A tryptophan on a loop is the most distinctive residue of this site on the target, a knottin scorpion toxin-like domain-containing protein from Malvoideae. The site also takes in a loop phenylalanine and a helix bearing two leucines, an arginine and a glutamine. An 89-residue minibinder faces it with its second and third helices. All structures and outcomes here are predictions, with no binding experiments behind them.

Target sequence: MAKLLGPLPNYTFLFLSFLLLVYSGTKMVEAQLCERRSRAWATNFCPGNLLCNRQCRNVEGALSGACLREVLGFACYCYSRC

Starting binder sequence: SEEVRILKKDARMYLRILRELLRRFKNGEGSAEELAREIMSVAGKAGMTIDRLLEMRQAAGEPDEEIDALADDFLRIKNEFKAEARAQQ

Predicted complex (target, then binder):
């Protein structure tokens, strides 16, 4: 990776600022998430990601939800802090 | 848009059917197995229709209170059916 640390201090500041932003972003993703199947749907059925997310967030108290592929179809999974 | 209008009409129809089927299921009218099967079939169609509405709203970037109401209504009915089905086992 080439360093742009020549006689231009502004490039050093910009590079370090970028690294801080990336580092800050990665810190925000360190929270652990646990998954479990939504209580609302039967096995092997998910109506779509947005409804699944809405059920998980608004009814089941999770952070989010998504349809995941399973052997016989898709199921709605909710994700929460653990 | 015309597609959104048609989908809303379909969603309203499916929800009306679901509410009546759920009423019969809760009251023990007719065959519980047949009613549950019909509820699941109609709920599948309603769910896909409403998720499509949510997708189209998200893509348009504009709020739509009716789409939110349809989604919330559907989820209430679905969760109530699941609770009732477990209670009848």
């Amino acid at each position: 990776m080439a360093k742009l640390l020549g006689p231009l201090p502004n490039y050093t500041f910009l590079f370090l600022s970028f690294l801080l932003l990336v580092y800050s972003g990665t810190k925000m993703v360190e929270a652990q998430l646990c998954e479990r199947r939504s209580r609302a749907w039967a096995t092997n059925f998910c109506p779509g990601n947005l409804l699944c997310n809405r059920q998980c967030r608004n009814v089941e108290g999770a952070l989010s939800g998504a349809c995941l592929r399973e052997v016989l179809g898709f199921a709605c999974y909710c994700y929460s802090r653990c | 848009s015309e597609e959104v209008r048609i989908l809303k009409k379909d969603a309203r129809m499916y929800l009306r059917i679901l509410r009546e089927l759920l009423r019969r299921f809760k009251n023990g009218e007719g065959s519980a197995e047949e009613l549950a099967r019909e509820i699941m079939s109609v709920a599948g169609k309603a769910g896909m229709t409403i998720d499509r509405l949510l997708e189209m709203r998200q893509a348009a970037g504009e709020p739509d209170e009716e789409i939110d109401a349809l989604a919330d209504d559907f989820l209430r009915i679905k969760n109530e059916f699941k609770a009732e089905a477990r209670a009848q086992q």

Each variant is made from, and compared with, the baseline, meaning the best design so far.

## Variant 1

Q: Binder Leu75, on helix 3, sits among target Trp41, Leu51, Arg54 and Gln55. What does Leu75→Ala do?

A: It is predicted to be severely damaging, leaving no reliable binding arrangement. Alanine is probably too short to fill the space between the target's loop and helix. Leu75 stays.

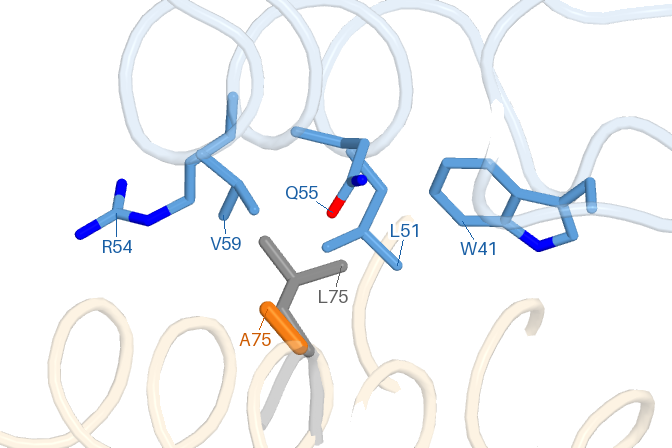
Leu75→Ala overlaid on the baseline pose, with the old side chain gray, the new one orange, and target Trp41, Leu51, Arg54 and Gln55 blue. Throughout, dashed lines are the polar contacts of just the one model drawn; only those that persist from model to model count as bonds in the text.

## Variant 2

Q: On binder helix 2, Asp51 touches target Pro47, Gly48 and Leu51 and hydrogen-bonds to the backbone of Leu50 and Leu51. Binder Glu55 rests against target Leu50. How does Asp51→Glu/Glu55→Val fare?

A: The pair is predicted to be advantageous and becomes the baseline. Glu51 keeps those hydrogen bonds and adds the backbone of target Asn49, while Val55 only grazes Leu50. The longer acid may better reach the backbone amides that start the target helix, though neither substitution is tested alone.

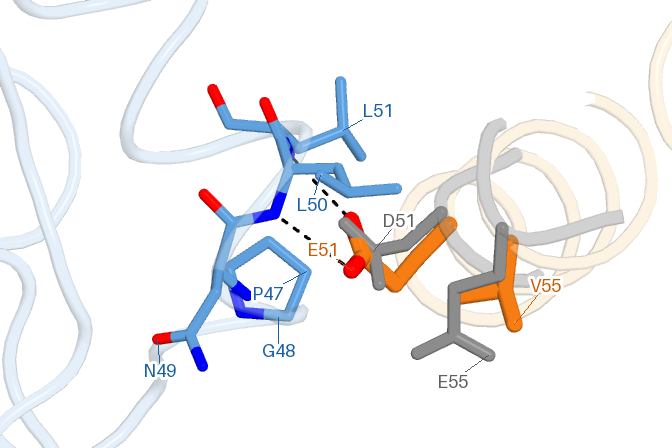
Asp51→Glu/Glu55→Val beside target Pro47 through Leu51.

## Variant 3

Q: On binder helix 3, Phe74 lies against target Trp41 and Leu51, and Lys82 brushes target Arg39 and Ala40. What follows from Phe74→Gln/Lys82→Glu?

A: The prediction is strongly damaging, and the binder cannot be placed with confidence. Losing a nonpolar ring is a plausible cause, but the charge reversal may contribute. Neither is kept.

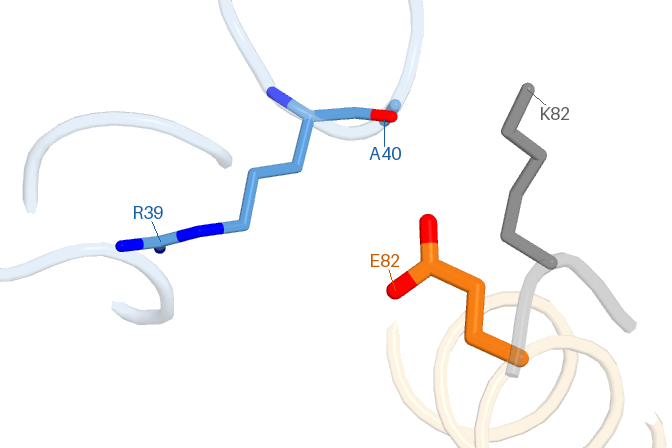
Lys82→Glu overlaid on the baseline pose near target Arg39 and Ala40.

## Variant 4

Q: Gly47→Phe/Gln58→Met alters binder helix 2, where the glycine skims target Pro47 and Leu51 and the glutamine meets target Leu50. What happens?

A: Together they are predicted to be highly damaging, with no dependable complex. A ring may not fit where glycine lets the helix approach, although methionine's share is unknown. The baseline stands.

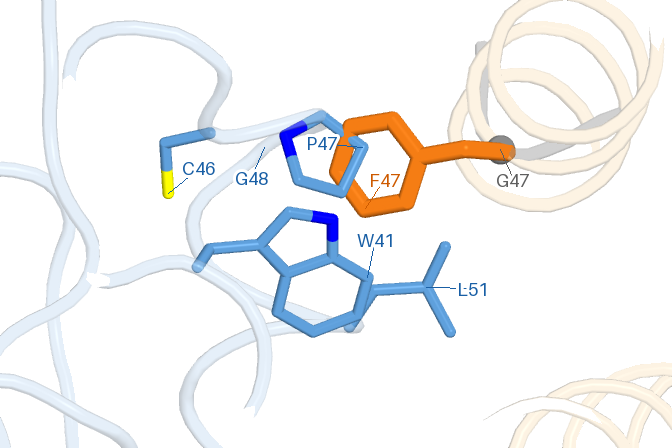
Gly47→Phe superimposed on the baseline pose, with target Trp41, Pro47 and Leu51.

## Variant 5

Q: Binder Leu54 contacts target Leu50 and Leu51, while binder Leu75 meets target Trp41, Leu51, Arg54 and Gln55. How does Leu54→Trp/Leu75→Met compare?

A: This variant is predicted to be severely damaging and is dropped. Its position on the target is unresolved. Bulky tryptophan may crowd the target's leucines, but this pair alone cannot assign blame.

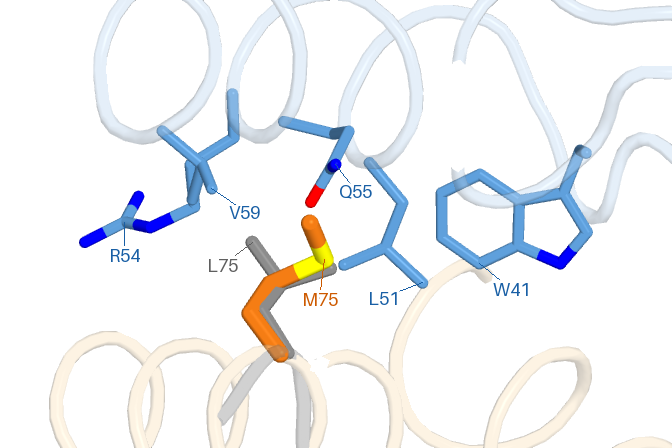
Leu75→Met overlaid on the baseline pose among target Trp41, Leu51, Arg54 and Gln55.

## Variant 6

Q: Leu75→Gln puts a binder amide where leucine touches target Trp41, Leu51, Arg54 and Gln55. What is the effect?

A: A strongly damaging effect is predicted, with no convincing docking. Glutamine is close to leucine in size, so its polarity is the likely problem. Leucine remains.

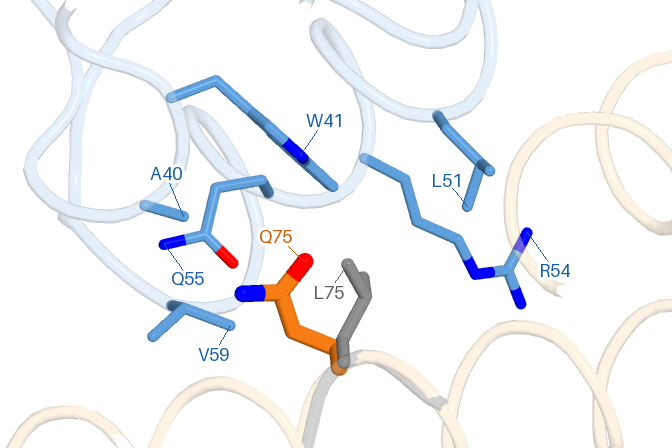
Leu75→Gln laid over the baseline pose beside target Trp41, Leu51 and Gln55.

## Variant 7

Q: Binder Lys82 makes only glancing contact with target Arg39 and Ala40. What comes of Lys82→Met?

A: Methionine is predicted to be advantageous and is carried forward. It settles against target Ala40, and elsewhere binder Met48 gains contact with target Phe45. An uncharged chain probably lies more comfortably than lysine beside a loop bearing arginine.

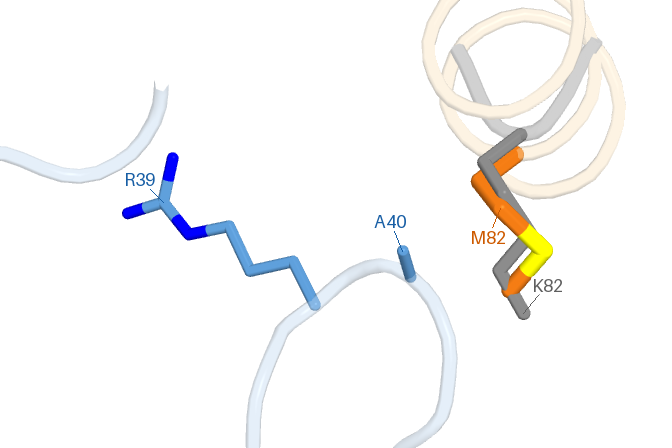
Lys82→Met next to target Arg39 and Ala40.

## Variant 8

Q: On binder helix 3, Asp68 forms a salt bridge with target Arg54, and Asn79 hydrogen-bonds to target Gln55. Where does Asp68→Thr/Asn79→Asp lead?

A: The combination is predicted to be very damaging, yielding no trustworthy pose. Threonine lacks the charge for a salt bridge and aspartate lacks asparagine's hydrogen-bond donor, so either could be responsible. Both are discarded.

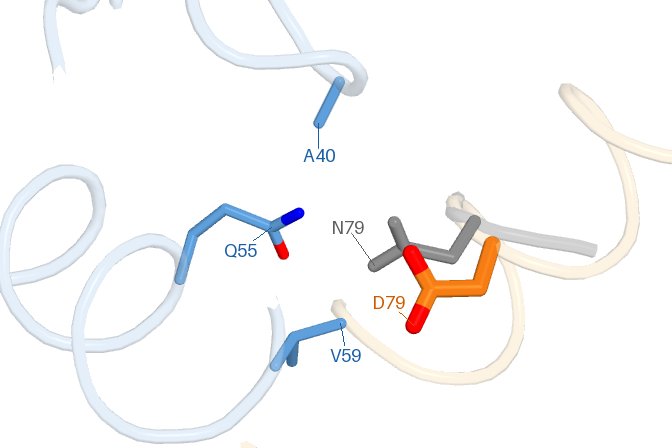
Asn79→Asp overlaid on the baseline pose near target Ala40, Gln55 and Val59.

## Variant 9

Q: What if Leu75→His replaces the binder leucine lying between target Trp41, Leu51, Arg54 and Gln55?

A: Histidine is predicted to be severely damaging, and no clear binding mode emerges. Its rigid, polar ring seems ill suited to a space that accepts a nonpolar chain. The baseline is unchanged.

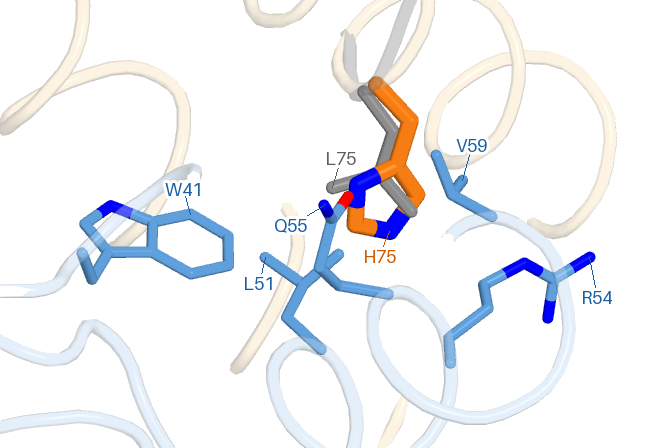
Leu75→His superimposed on the baseline pose amid target Trp41, Leu51, Arg54 and Gln55.

## Variant 10

Q: Binder Asp68 and Asp72 both form salt bridges with target Arg54. What does Asp68→Trp/Asp72→Trp bring?

A: The exchange is predicted to be highly damaging and is set aside. No reliable complex is modelled. Tryptophan can stack against arginine, but here that apparently cannot offset the lost charge pairing or the added bulk.

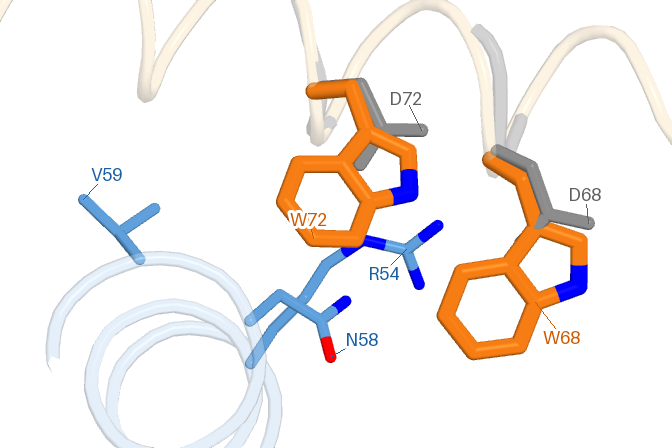
Asp68→Trp/Asp72→Trp laid over the baseline pose by target Arg54, Asn58 and Val59.

## Variant 11

Q: Binder Lys78, on helix 3, hydrogen-bonds to the backbone of target Ala40 and leans on Trp41. How does Lys78→Phe turn out?

A: It is predicted to be advantageous and joins the baseline. Phe78 gives up the hydrogen bond but touches both target Trp41 and Phe45. Phe45 also trades binder Met48 for binder Met40, Ala43 and Phe74. The new ring probably completes a nonpolar cluster around the loop's aromatic residues.

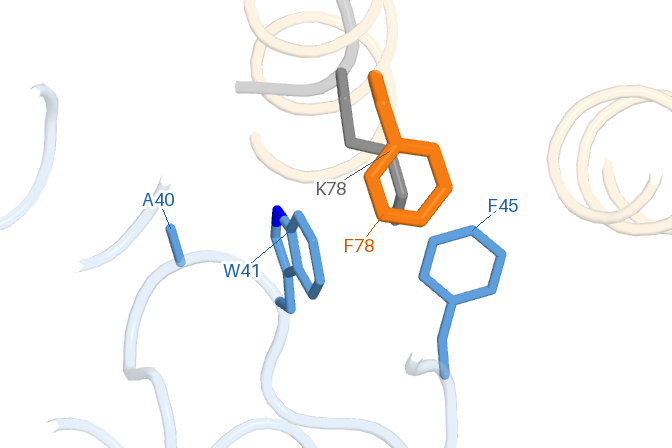
Lys78→Phe with target Ala40, Trp41 and Phe45.

## Variant 12

Q: Binder Asn79 now hydrogen-bonds to target Trp41 and Gln55. What results from lengthening it with Asn79→Gln?

A: The longer amide is predicted to be damaging, so Asn79 stays. Gln79 touches target Ala40 and Val59 but loses those hydrogen bonds, and binder Arg86 shifts its bond from the backbone of target Ala40 to that of Arg39. The extra carbon likely carries the amide past its partners.

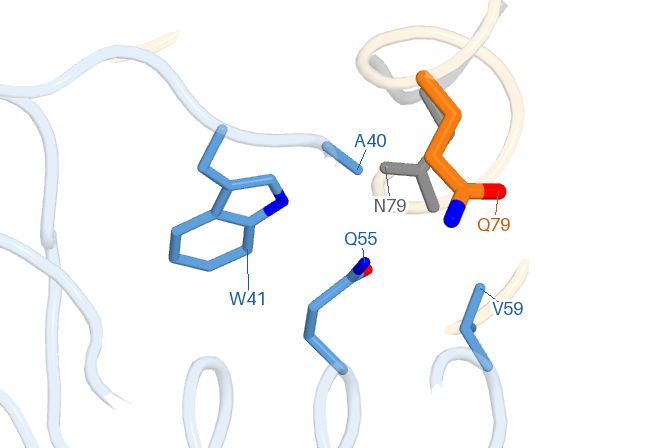
Asn79→Gln among target Ala40, Trp41, Gln55 and Val59.

## Variant 13

Q: Binder Glu51 touches target Gly48 and Leu50 and hydrogen-bonds to the backbone from Asn49 to Leu51. Binder Ala71 abuts target Arg54. What about Glu51→Ser/Ala71→Leu?

A: These substitutions are predicted to be strongly damaging, leaving the binder's placement uncertain. Serine may be too short to reach the backbone, or leucine may crowd Arg54. Neither is retained.

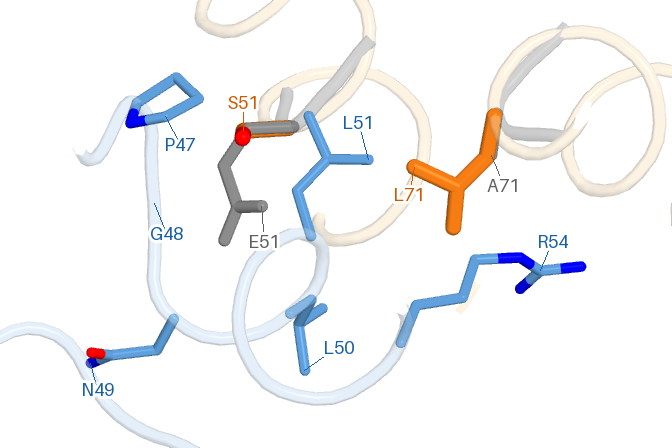
Glu51→Ser/Ala71→Leu overlaid on the baseline pose near target Asn49, Leu50, Leu51 and Arg54.

## Variant 14

Q: Binder Phe74 now spans target Phe45 and Leu51. How does Phe74→Met perform?

A: It is predicted to be tolerated, about level with the baseline, which keeps Phe74. Met74 retains only the Phe45 contact, while binder Met82 moves from target Trp41 to Thr43. Nonpolar bulk seems to matter more here than an aromatic ring.

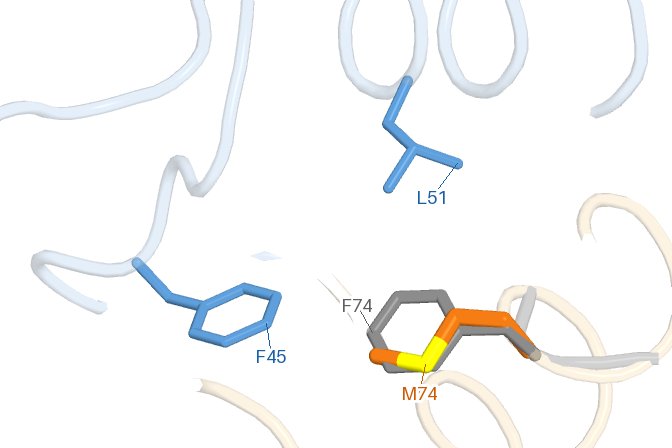
Phe74→Met beside target Phe45 and Leu51.

## Variant 15

Q: Binder Leu75 still contacts target Trp41, Leu51, Arg54 and Gln55. What does Leu75→Met do alone?

A: Methionine is predicted to be tolerated, with essentially no change, and Leu75 stays. Met75 keeps every partner but Trp41, and binder Ile50 loses touch with target Leu51. A similarly sized nonpolar chain apparently suffices. This casts suspicion on binder Trp54 in variant 5, although that baseline differs.

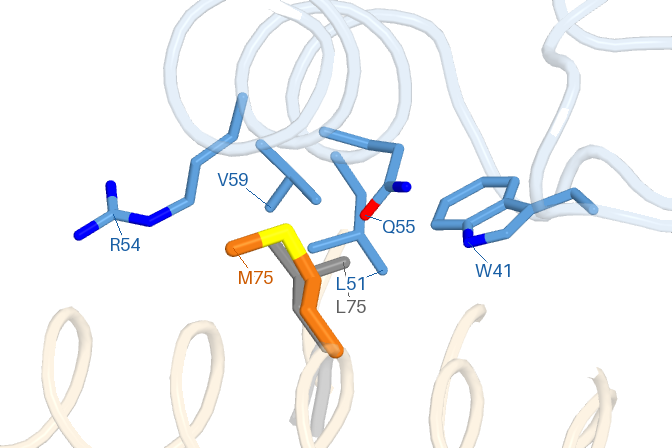
Leu75→Met among target Trp41, Leu51, Arg54 and Gln55.

## Variant 16

Q: Binder Phe78 rests against target Trp41 and Phe45. What is expected of Phe78→Arg?

A: Arginine is predicted to be very damaging and is not adopted. It only grazes target Ala40, Trp41 and Ala42. Target Phe45 loses binder Met40, Ala43 and Phe74 and regains Met48, much as with lysine here, suggesting that a charged chain cannot support the nonpolar cluster.

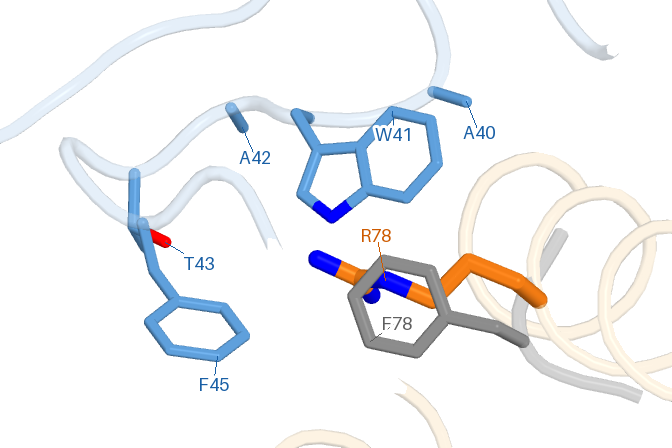
Phe78→Arg near target Ala40, Trp41, Ala42 and Phe45.

## Variant 17

Q: Binder Glu51 lies by target Gly48 and Leu50, hydrogen-bonded to the backbone from Asn49 to Leu51. How does Glu51→Ile fare?

A: The substitution is predicted to be severely damaging, with no credible bound arrangement, so glutamate remains. Isoleucine's side chain cannot accept hydrogen bonds as either acid does, which probably leaves the start of the target helix without a partner.

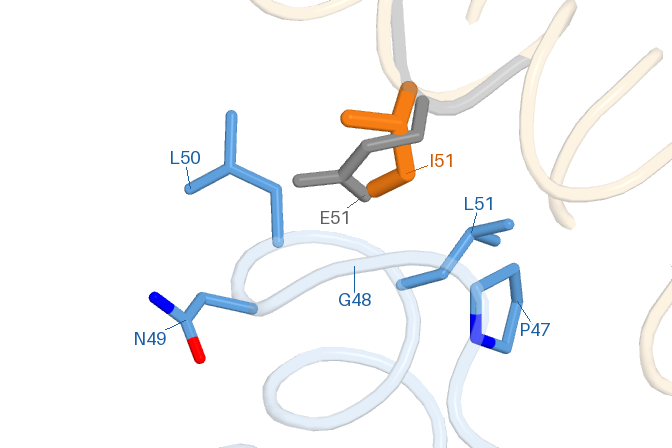
Glu51→Ile superimposed on the baseline pose beside target Pro47 through Leu51.

## The resulting design

The best design is variant 11, carrying Asp51→Glu/Glu55→Val/Lys78→Phe/Lys82→Met. It is predicted to be far better than the start, and its interface is modelled with confidence.

Final binder sequence: SEEVRILKKDARMYLRILRELLRRFKNGEGSAEELAREIMSVAGKAGMTIERLLVMRQAAGEPDEEIDALADDFLRIFNEFMAEARAQQ

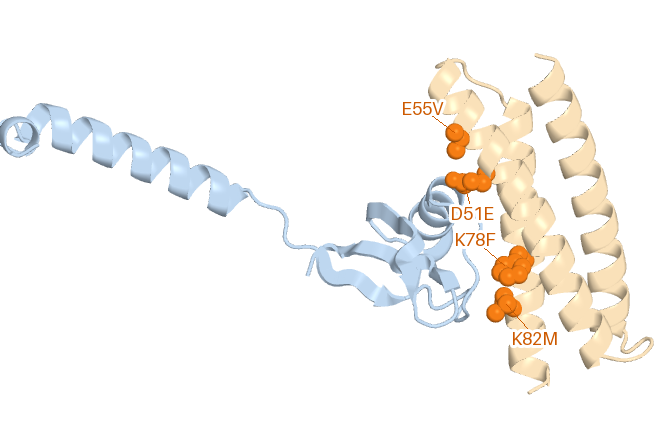
The whole final complex, with the target pale blue, the binder pale orange and side chains that differ from the start as orange spheres.

## What this target wants

The predictions favor a nonpolar center. Binder position 75 suits leucine or methionine against the target helix, while binder Ile50 and Leu54 cover the target's leucines. Facing the loop that bears target Trp41 and Phe45, they favor phenylalanine at binder position 78, phenylalanine or methionine at 74, and methionine over lysine at 82.

Around that center they favor well-placed polar groups: binder Glu51 at the backbone that starts the target helix, Asn79 bonded to target Trp41 and Gln55, and Asp68 and Asp72 paired with target Arg54, though neither aspartate is tested alone.

On the binder, the predictions argue against small or polar residues at 75, positive charge at 78, a longer amide at 79 and a nonpolar chain at 51. Large rings at 47 and 54 also look risky, although that evidence comes only from paired substitutions.